# Side-chain swaps in an antibody Fv against a phage minor head protein

The target, a phage minor head protein from Lysinibacillus: MTFDRQQVAKEKLEKAQKANSEGVLMSFSVNTMLDERVRPECAKFEGSKASVEDAIIGVNHPPFYKDCRCFATYSIEGIQKK

The starting Fv, numbered sequentially along each chain: VH: QVQLVQSGAEVKKPGSSVKVSCKASGGTFSNSAISWVRQAPGQGLEWMGWINAILDTANYAQKFQGRVIITADESSNTAYMELNSLKSEDTAVYYCAKIGALPDSSDGRRPTPVIDIWGQGTMVTVSS VL: DIVLTQTPLSLPVSLGDQASISCRSSQSLLYSNGNNRLHWYLQKPGQSPKLLIYKASNRASGVPDRFSGSGSGTDFTLKISRVEAEDLGVYFCSQLSSIYSATFGAGTKLELK

A model of the two together, with the target as the first chain:
Amino acid sequence: MTFDRQQVAKEKLEKAQKANSEGVLMSFSVNTMLDERVRPECAKFEGSKASVEDAIIGVNHPPFYKDCRCFATYSIEGIQKK
Amino acid sequence: QVQLVQSGAEVKKPGSSVKVSCKASGGTFSNSAISWVRQAPGQGLEWMGWINAILDTANYAQKFQGRVIITADESSNTAYMELNSLKSEDTAVYYCAKIGALPDSSDGRRPTPVIDIWGQGTMVTVSS
Amino acid sequence: DIVLTQTPLSLPVSLGDQASISCRSSQSLLYSNGNNRLHWYLQKPGQSPKLLIYKASNRASGVPDRFSGSGSGTDFTLKISRVEAEDLGVYFCSQLSSIYSATFGAGTKLELK
């Protein structure tokens, strides 16, 4: 139920954070569902972008509440030699 | 704005436990996480752990692993920290502190988690 | 773990002086996006800490412009252009990371000579 969304988000974020630590520089963007059900907690972050090093689920990275339909997409910003 | 109001001072004996509460007033814990930090008399700040209310899981500093339990009750806007097996060295002021997302002033669109609001502190004295 | 080392530990001043406090990190706090993950707090006597500067140079709401933060990577500085009585207390640098949790410097006590 709610843990499936949270666990999926956690696993995706951890993979991105691991890639970032290995030199594949990663960012995440917040995407909301564009309908009348979007709560302020999600809408406030629509289109925000940050390093995966700054991501905290429930603070600046979805899900923001139980049954939040918002999701993050991940982008490679560059490759750091090492 | 949101204020964090903590439970009152406590005097405890070694070997006992203490549970400190932290209630959000004038708002909720939405878009936030709750951290616990202590300060022994005349000393600096020592992070104990935090809770992500959405995941309902806590992360603890290694020093406190096994002695601290951090929980949250979203319906009451209250977080709790319980410290077990108290020793005299645990005498300190215990703070709850909200982690919120603040914007980057240069971009405005890079919200970064930071501890932005602290409770008033709860003095816990451990003595025989 | 990230270690934050503050200097000096005590900074005696007169009102109206400039003050400068240093924080050095054991690891770079420079994010891949160019942001520095270093924050400053002021704890006045008998009070809880309050956020002063976040991400090295952004003043928190209500913080006077006599406070400025600078630095990048491992070396950071907080400056107060003209110290006022309300500025006395202990200044802490801090970092917060989802991987490393919170870390605090030992503090710098700004006090009258």
């Amino acid at each position: 139920m709610t843990f499936d969304r949270q666990q999926v988000a956690k696993e995706k974020l951890e993979k991105a954070q691991k890639a970032n630590s290995e030199g594949v520089l990663m960012s995440f963007s917040v995407n909301t569902m564009l309908d009348e059900r979007v709560r302020p907690e999600c809408a406030k972050f629509e289109g925000s972008k940050a390093s995966v090093e700054d991501a905290i689920i429930g603070v600046n990275h979805p899900p923001f509440y139980k049954d939040c339909r918002c999701f993050a997409t991940y982008s490679i910003e560059g490759i750091q030699k090492k | 704005q949101v204020q964090l109001v903590q439970s009152g001072a406590e005097v405890k004996k070694p070997g006992s436990s203490v549970k400190v509460s932290c209630k959000a007033s004038g708002g909720t814990f939405s878009n936030s996480a709750i951290s616990w930090v202590r300060q022994a008399p005349g000393q600096g700040l020592e992070w104990m752990g935090w809770i992500n209310a959405i995941l309902d899981t806590a992360n603890y500093a290694q020093k406190f692993q096994g002695r601290v339990i951090i929980t949250a009750d979203e319906s009451s806007n209250t977080a709790y920290m319980e410290l077990n097996s108290l020793k005299s060295e645990d005498t300190a002021v215990y703070y709850c502190a909200k982690i919120g997302a603040l914007p980057d002033s240069s971009d405005g669109r890079r919200p970064t988690p930071v501890i932005d609001i602290w409770g008033q502190g709860t003095m816990v004295t451990v003595s025989s | 773990d990230i270690v934050l080392t503050q200097t000096p530990l005590s900074l005696p001043v007169s009102l109206g002086d400039q003050a400068s406090i240093s924080c050095r990190s054991s690891q770079s706090l420079l994010y891949s996006n160019g942001n520095n993950r270093l924050h400053w707090y002021l704890q006045k006597p008998g009070q809880s800490p309050k956020l002063l500067i976040y991400k090295a140079s952004n003043r928190a709401s209500g913080v006077p412009d006599r406070f400025s933060g600078s630095g990048s990577g491992t070396d950071f500085t907080l400056k107060i252009s003209r110290v006022e009585a309300e500025d006395l207390g202990v200044y802490f640098c801090s970092q917060l990371s989802s991987i490393y949790s919170a870390t605090f410097g030992a503090g710098t006590k700004l006090e009258l000579k």

All structures and binding effects described here were computed, and none was measured.

## Variant 1

Heavy T112N with light Y31N was predicted to stabilize the complex. In CDR-L1, the tyrosine had reached only target D54. The smaller asparagine kept a hydrogen bond there, added one to target S51 and lay against target E53, plausibly a better fit for this polar patch. Heavy N112 made no lasting contact. Both swaps entered the parent sequence.

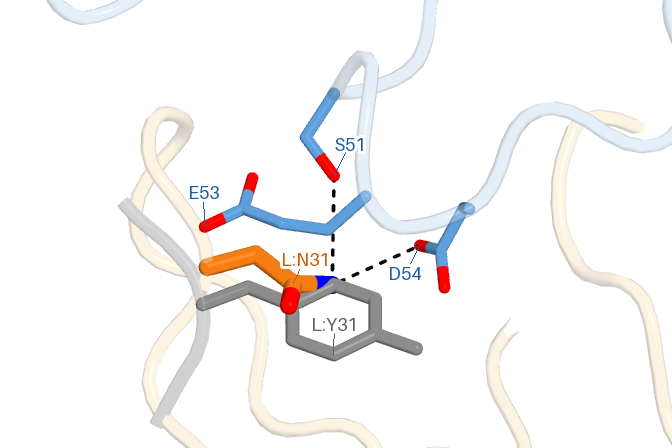
Light Y31N beside target S51, E53 and D54, with the old side chain gray, the new one orange and target residues blue. Only one of the repeated predictions is pictured each time, with dashes for its possible hydrogen bonds; the text follows the consensus of the predictions, so the two can differ.

## Variant 2

Combining heavy S32G and light N31S left the score essentially level, so the parent sequence stayed. Heavy position 32 only grazed the target either way, while the short light-chain serine lost the hydrogen bonds to target S51 and D54. New CDR-H2 contacts with target I57 and K10 may have compensated.

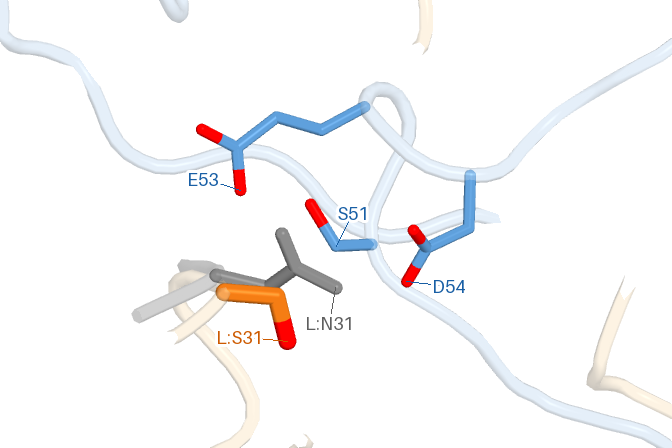
Light N31S with target S51, E53 and D54.

## Variant 3

Heavy I54V, P111M and D116A together were superior by the score and were carried forward. In CDR-H3, methionine kept the proline's backbone bond to target N60 and settled against target F45 and S48. It also bonded backbone to backbone with target K49, perhaps because it has the amide hydrogen that proline lacks.

Heavy V54 still met target Y65, heavy A116 stayed clear of the target, and heavy D107 gained a salt bridge to target K49. Methionine looked the likeliest contributor, but was not tested alone.

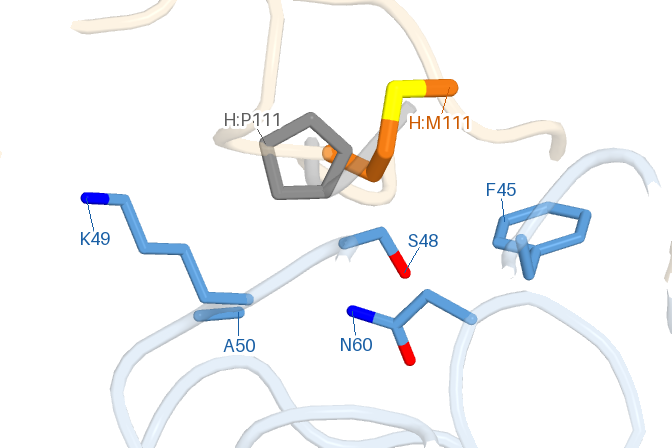
Heavy P111M among target F45, S48, K49, A50 and N60.

## Variant 4

The pair heavy L55N and light S32N was predicted to destabilize the complex and was dropped. The CDR-H2 leucine had rested against target Q6, I57 and Y65, whereas asparagine offered only a hydrogen bond to Q6. Light N32 added bonds to target N20 and S51, but light N31 lost its own to S51. The new polar contacts apparently did not repay those losses.

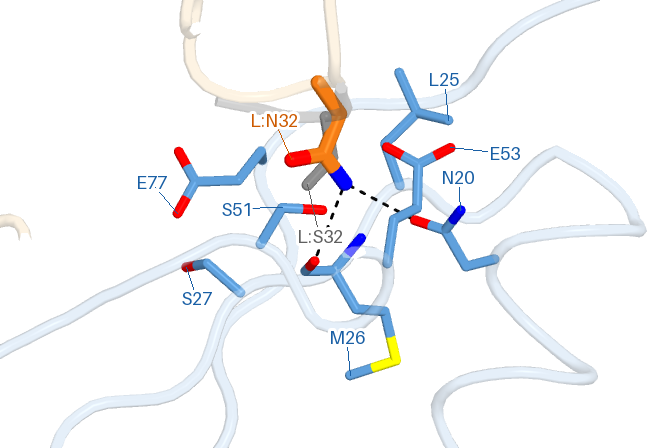
Light S32N with target N20, L25, M26, S27, S51, E53 and E77.

## Variant 5

With heavy I99L and light S32Q, the design was inferior by the score. Heavy L99 made firmer contact with target I56, but light Q32 gave up the serine's hydrogen bond to the backbone of target M26. Light N31 again lost its bond to target S51, suggesting that a larger neighbor disturbed it. Neither swap was kept.

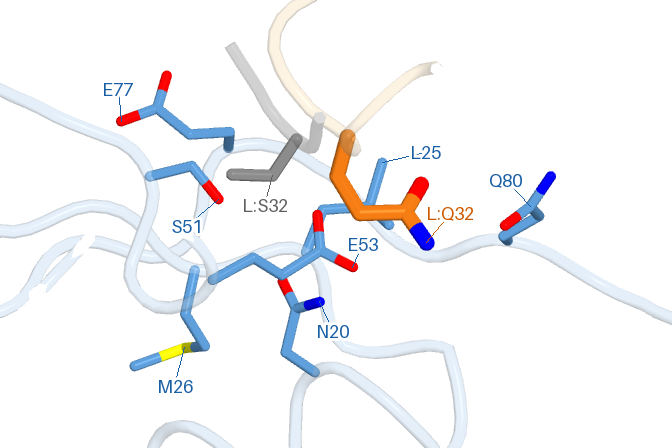
Light S32Q with target N20, L25, M26, S51, E53, E77 and Q80.

## Variant 6

Heavy N31Y, heavy P113F and light L96A were predicted to destabilize the complex severely, and were discarded. The Fv could no longer be placed reliably on the target. Previously, heavy N31 had hydrogen-bonded to target E41 and K44, heavy P113 had sat against target D54 and I56, and light L96 had been peripheral. Either aromatic ring might have crowded its site, but that remained a guess.

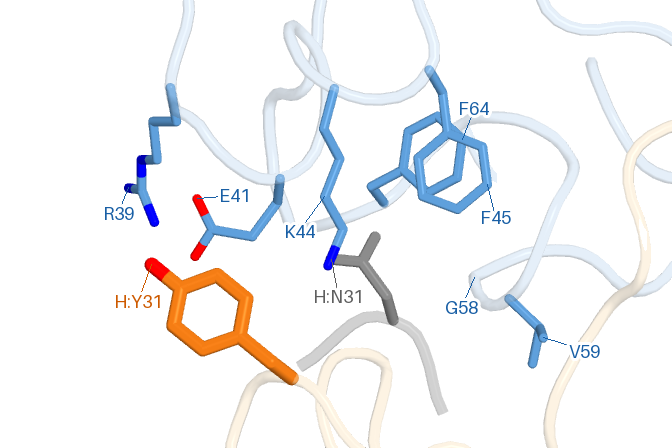
Heavy N31Y laid onto the parent's pose, near target R39, E41, K44, F45, G58, V59 and F64.

## Variant 7

Swapping in heavy N52P and L55S gave an inferior score, and the parent sequence stood. Proline, which has no hydrogen-bond donor, lost the asparagine's bond to the backbone of target G58. Serine bonded to target Q6 but abandoned target I57 and Y65. Either loss could have loosened CDR-H2.

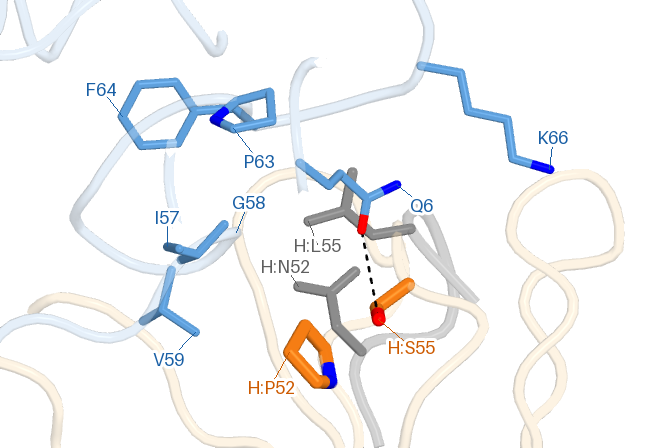
Heavy L55S and N52P with target Q6, I57, G58, V59, P63, F64 and K66.

## Variant 8

A variant carrying heavy L55M, heavy D107P and light N33F was predicted to destabilize the complex and was set aside. Methionine reached target K10 but left Y65, and proline removed the salt bridge to target K49. Phenylalanine spread beyond target S51 to M26, S27 and E77. The pose shifted and heavy N31 lost its hold on target E41 and F45, so new contacts on one side seemed to cost others.

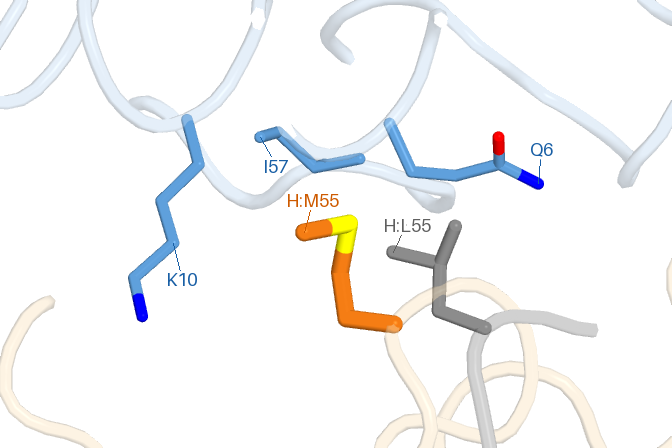
Heavy L55M near target Q6, K10 and I57, with the old binder laid onto the new pose.

## Variant 9

Heavy R109Q plus P113R was far inferior by the score and was not retained. No dependable binding arrangement emerged. Heavy R109 had paired with target K49 through the backbone, which glutamine could in principle also do. That made the long, charged arginine at heavy 113, where proline had nestled against target I56, the likelier but unproven cause.

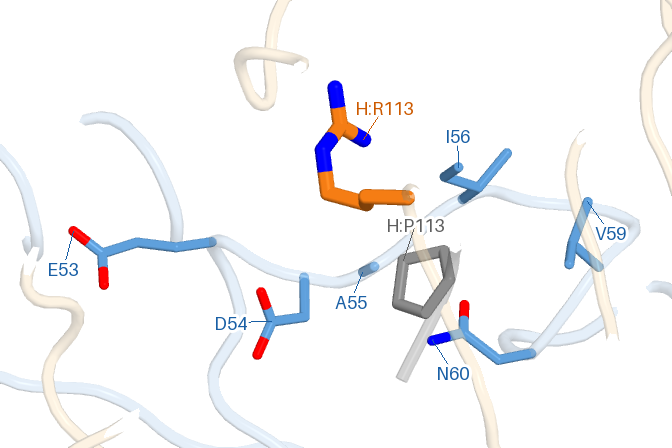
Heavy P113R with target E53, D54, A55, I56, V59 and N60.

## Variant 10

Together, heavy N31D, L55Y and D56F were predicted to destabilize the complex greatly, leaving the parent sequence in place. Heavy D31 formed a salt bridge with target K44 and contacted target F64, but lost target F45 and the bond to the E41 backbone. Aspartate cannot donate a hydrogen bond as asparagine does, and may also have been repelled by that glutamate. Heavy Y55 touched only target Q6, and heavy F56 found no partner.

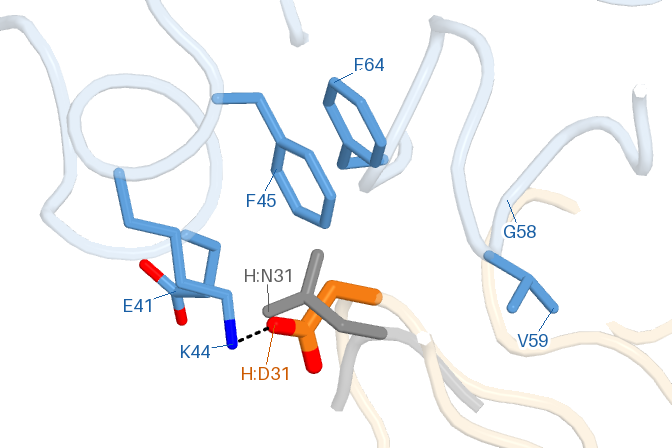
Heavy N31D among target E41, K44, F45, G58, V59 and F64.

## Variant 11

Heavy D56K and light I99L scored as inferior and were rejected. In CDR-L3, leucine lost the isoleucine's contact with target Q17, so branching may have mattered. The heavy-chain aspartate had only brushed target K66, though a lysine there could have repelled it. Heavy L55 also slipped off target Y65.

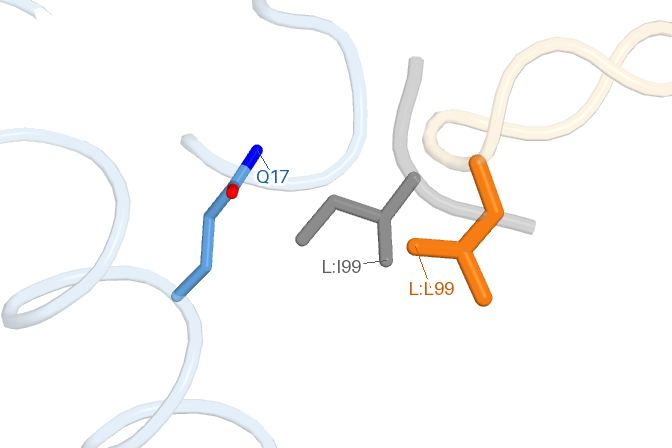
Light I99L beside target Q17.

## Variant 12

The prediction for heavy L55V with light N31S was a less stable complex, so neither was adopted. Valine retained target I57 but no longer reached Q6 or Y65, and serine again lost the bonds to target S51 and D54. Because the same serine had been tolerated in variant 2, the shortened heavy-chain residue was the stronger suspect, although the backgrounds differed.

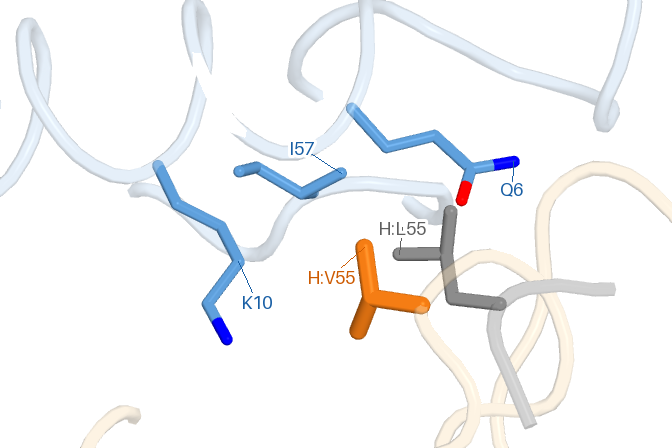
Heavy L55V near target Q6, K10 and I57, with the old binder laid onto the new pose.

## Variant 13

Heavy G100Y and P113V made no real difference to the score, and the parent sequence was unchanged. Tyrosine, like glycine, only skimmed target V59. Valine preserved contact with target D54 and I56, reached V59 and N60, and added a backbone bond to D54. Alongside variants 6 and 9, this suggested that heavy 113 suited a compact nonpolar residue.

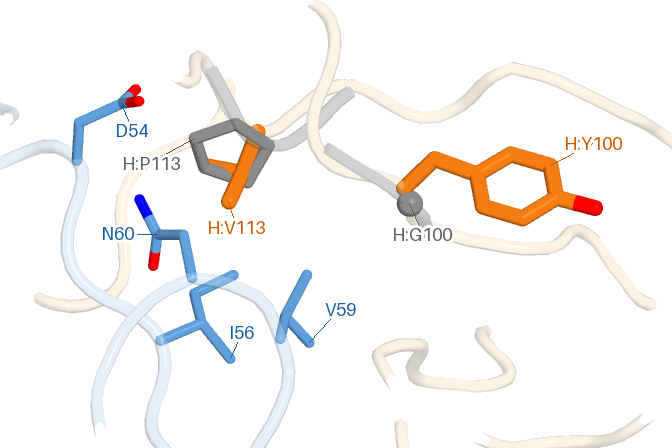
Heavy P113V and G100Y with target D54, I56, V59 and N60.

## Variant 14

Introducing heavy R109W and light R37H was predicted to destabilize the complex, and both were left behind. Tryptophan kept the backbone pairing with target K49 and removed a close approach of positive charges. Histidine traded contact with target E53 for a hydrogen bond to D54. These local changes did not explain the result, though heavy N31 losing target F45 and heavy L55 losing target Y65 may have contributed.

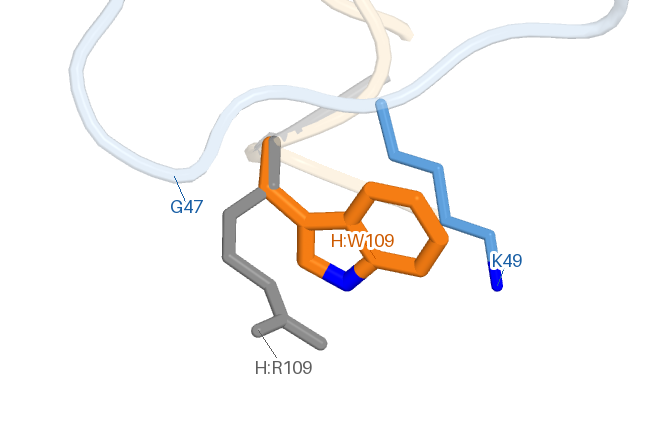
Heavy R109W beside target G47 and K49.

## Variant 15

The heavy G100V and N112S variant was superior by the score and became the parent sequence. The asparagine had hardly engaged target D54, whereas serine hydrogen-bonded to it, its short hydroxyl being a natural donor to a carboxylate. Valine remained marginal to target V59, and heavy D107 lost its salt bridge to target K49. The new bond was a plausible source of the gain, but valine could also have shaped the loop.

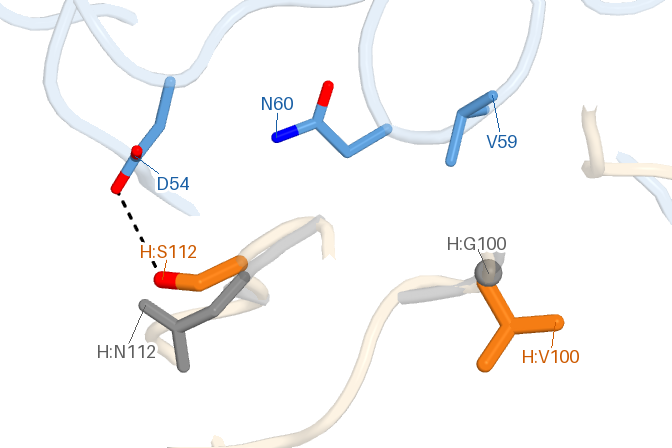
Heavy N112S and G100V with target D54, V59 and N60.

## Variant 16

Heavy M111L with light N35S was predicted to leave stability about the same and was not taken up. Leucine reproduced the methionine's contacts with target F45 and S48 and its backbone bonds to K49 and N60, so either flexible hydrophobe seemed to serve. Light position 35 stayed at the fringe of target D54.

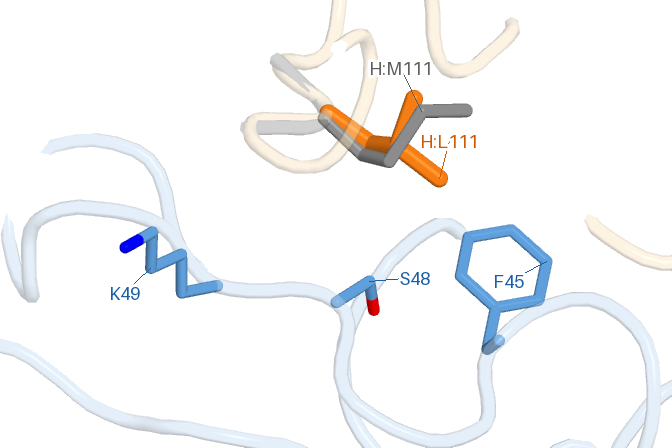
Heavy M111L with target F45, S48 and K49.

## Variant 17

By the score, heavy N31A, heavy A101G and light L96H were greatly inferior. Heavy A31 left target E41, K44 and F45 for F64, and glycine removed the methyl group that had touched F45. Light H96 made no persistent contact, while heavy S112 lost its bond to target D54. Uncovering F45 was a plausible part of the damage, and the swaps were discarded.

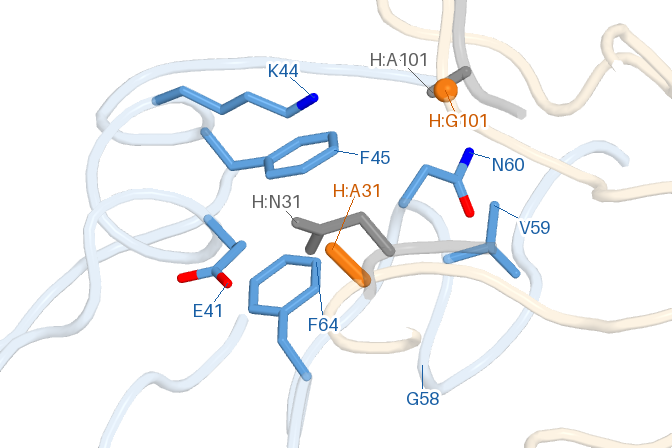
Heavy N31A and A101G with target E41, K44, F45, G58, V59, N60 and F64.

## What the predictions favor

The best design was variant 15, far superior to the start by the score and with a confidently modelled interface. It carried heavy I54V, G100V, P111M, T112S and D116A, plus light Y31N.

Its sequence: VH: QVQLVQSGAEVKKPGSSVKVSCKASGGTFSNSAISWVRQAPGQGLEWMGWINAVLDTANYAQKFQGRVIITADESSNTAYMELNSLKSEDTAVYYCAKIVALPDSSDGRRMSPVIAIWGQGTMVTVSS VL: DIVLTQTPLSLPVSLGDQASISCRSSQSLLNSNGNNRLHWYLQKPGQSPKLLIYKASNRASGVPDRFSGSGSGTDFTLKISRVEAEDLGVYFCSQLSSIYSATFGAGTKLELK

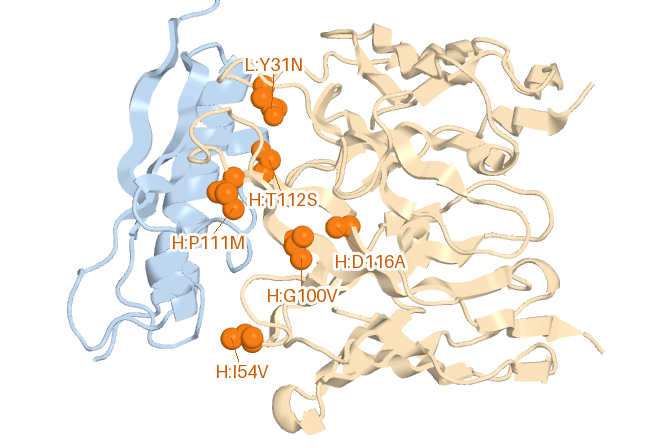
The final complex, with the target pale blue, the binder pale orange and side chains that differ from the start as orange spheres.

Around target F45, the predictions favored methionine or leucine at heavy 111, alanine at heavy 101 and asparagine at heavy 31, which also bonded to the target E41 backbone. Heavy 109 and 111 paired with target K49 through their backbones, while a salt bridge to that lysine appeared dispensable.

Target I56, I57 and Y65 were best served by nonpolar residues: heavy W50, V54, L55 and a compact proline or valine at heavy 113. Heavy N52 added a bond to the target G58 backbone.

The polar patch of target S51, E53 and D54 favored small hydrogen-bonding side chains, namely light N31, light S32 and heavy S112, with light R37 and K55 supplying positive charge. Light S98 bonded to target Q17 and A55.

The predictions argued against replacing heavy N31 or L55, enlarging light S32, or putting a bulky residue at heavy 113. Each of those swaps was tested alongside others, so these cautions rest on recurring patterns rather than isolated effects.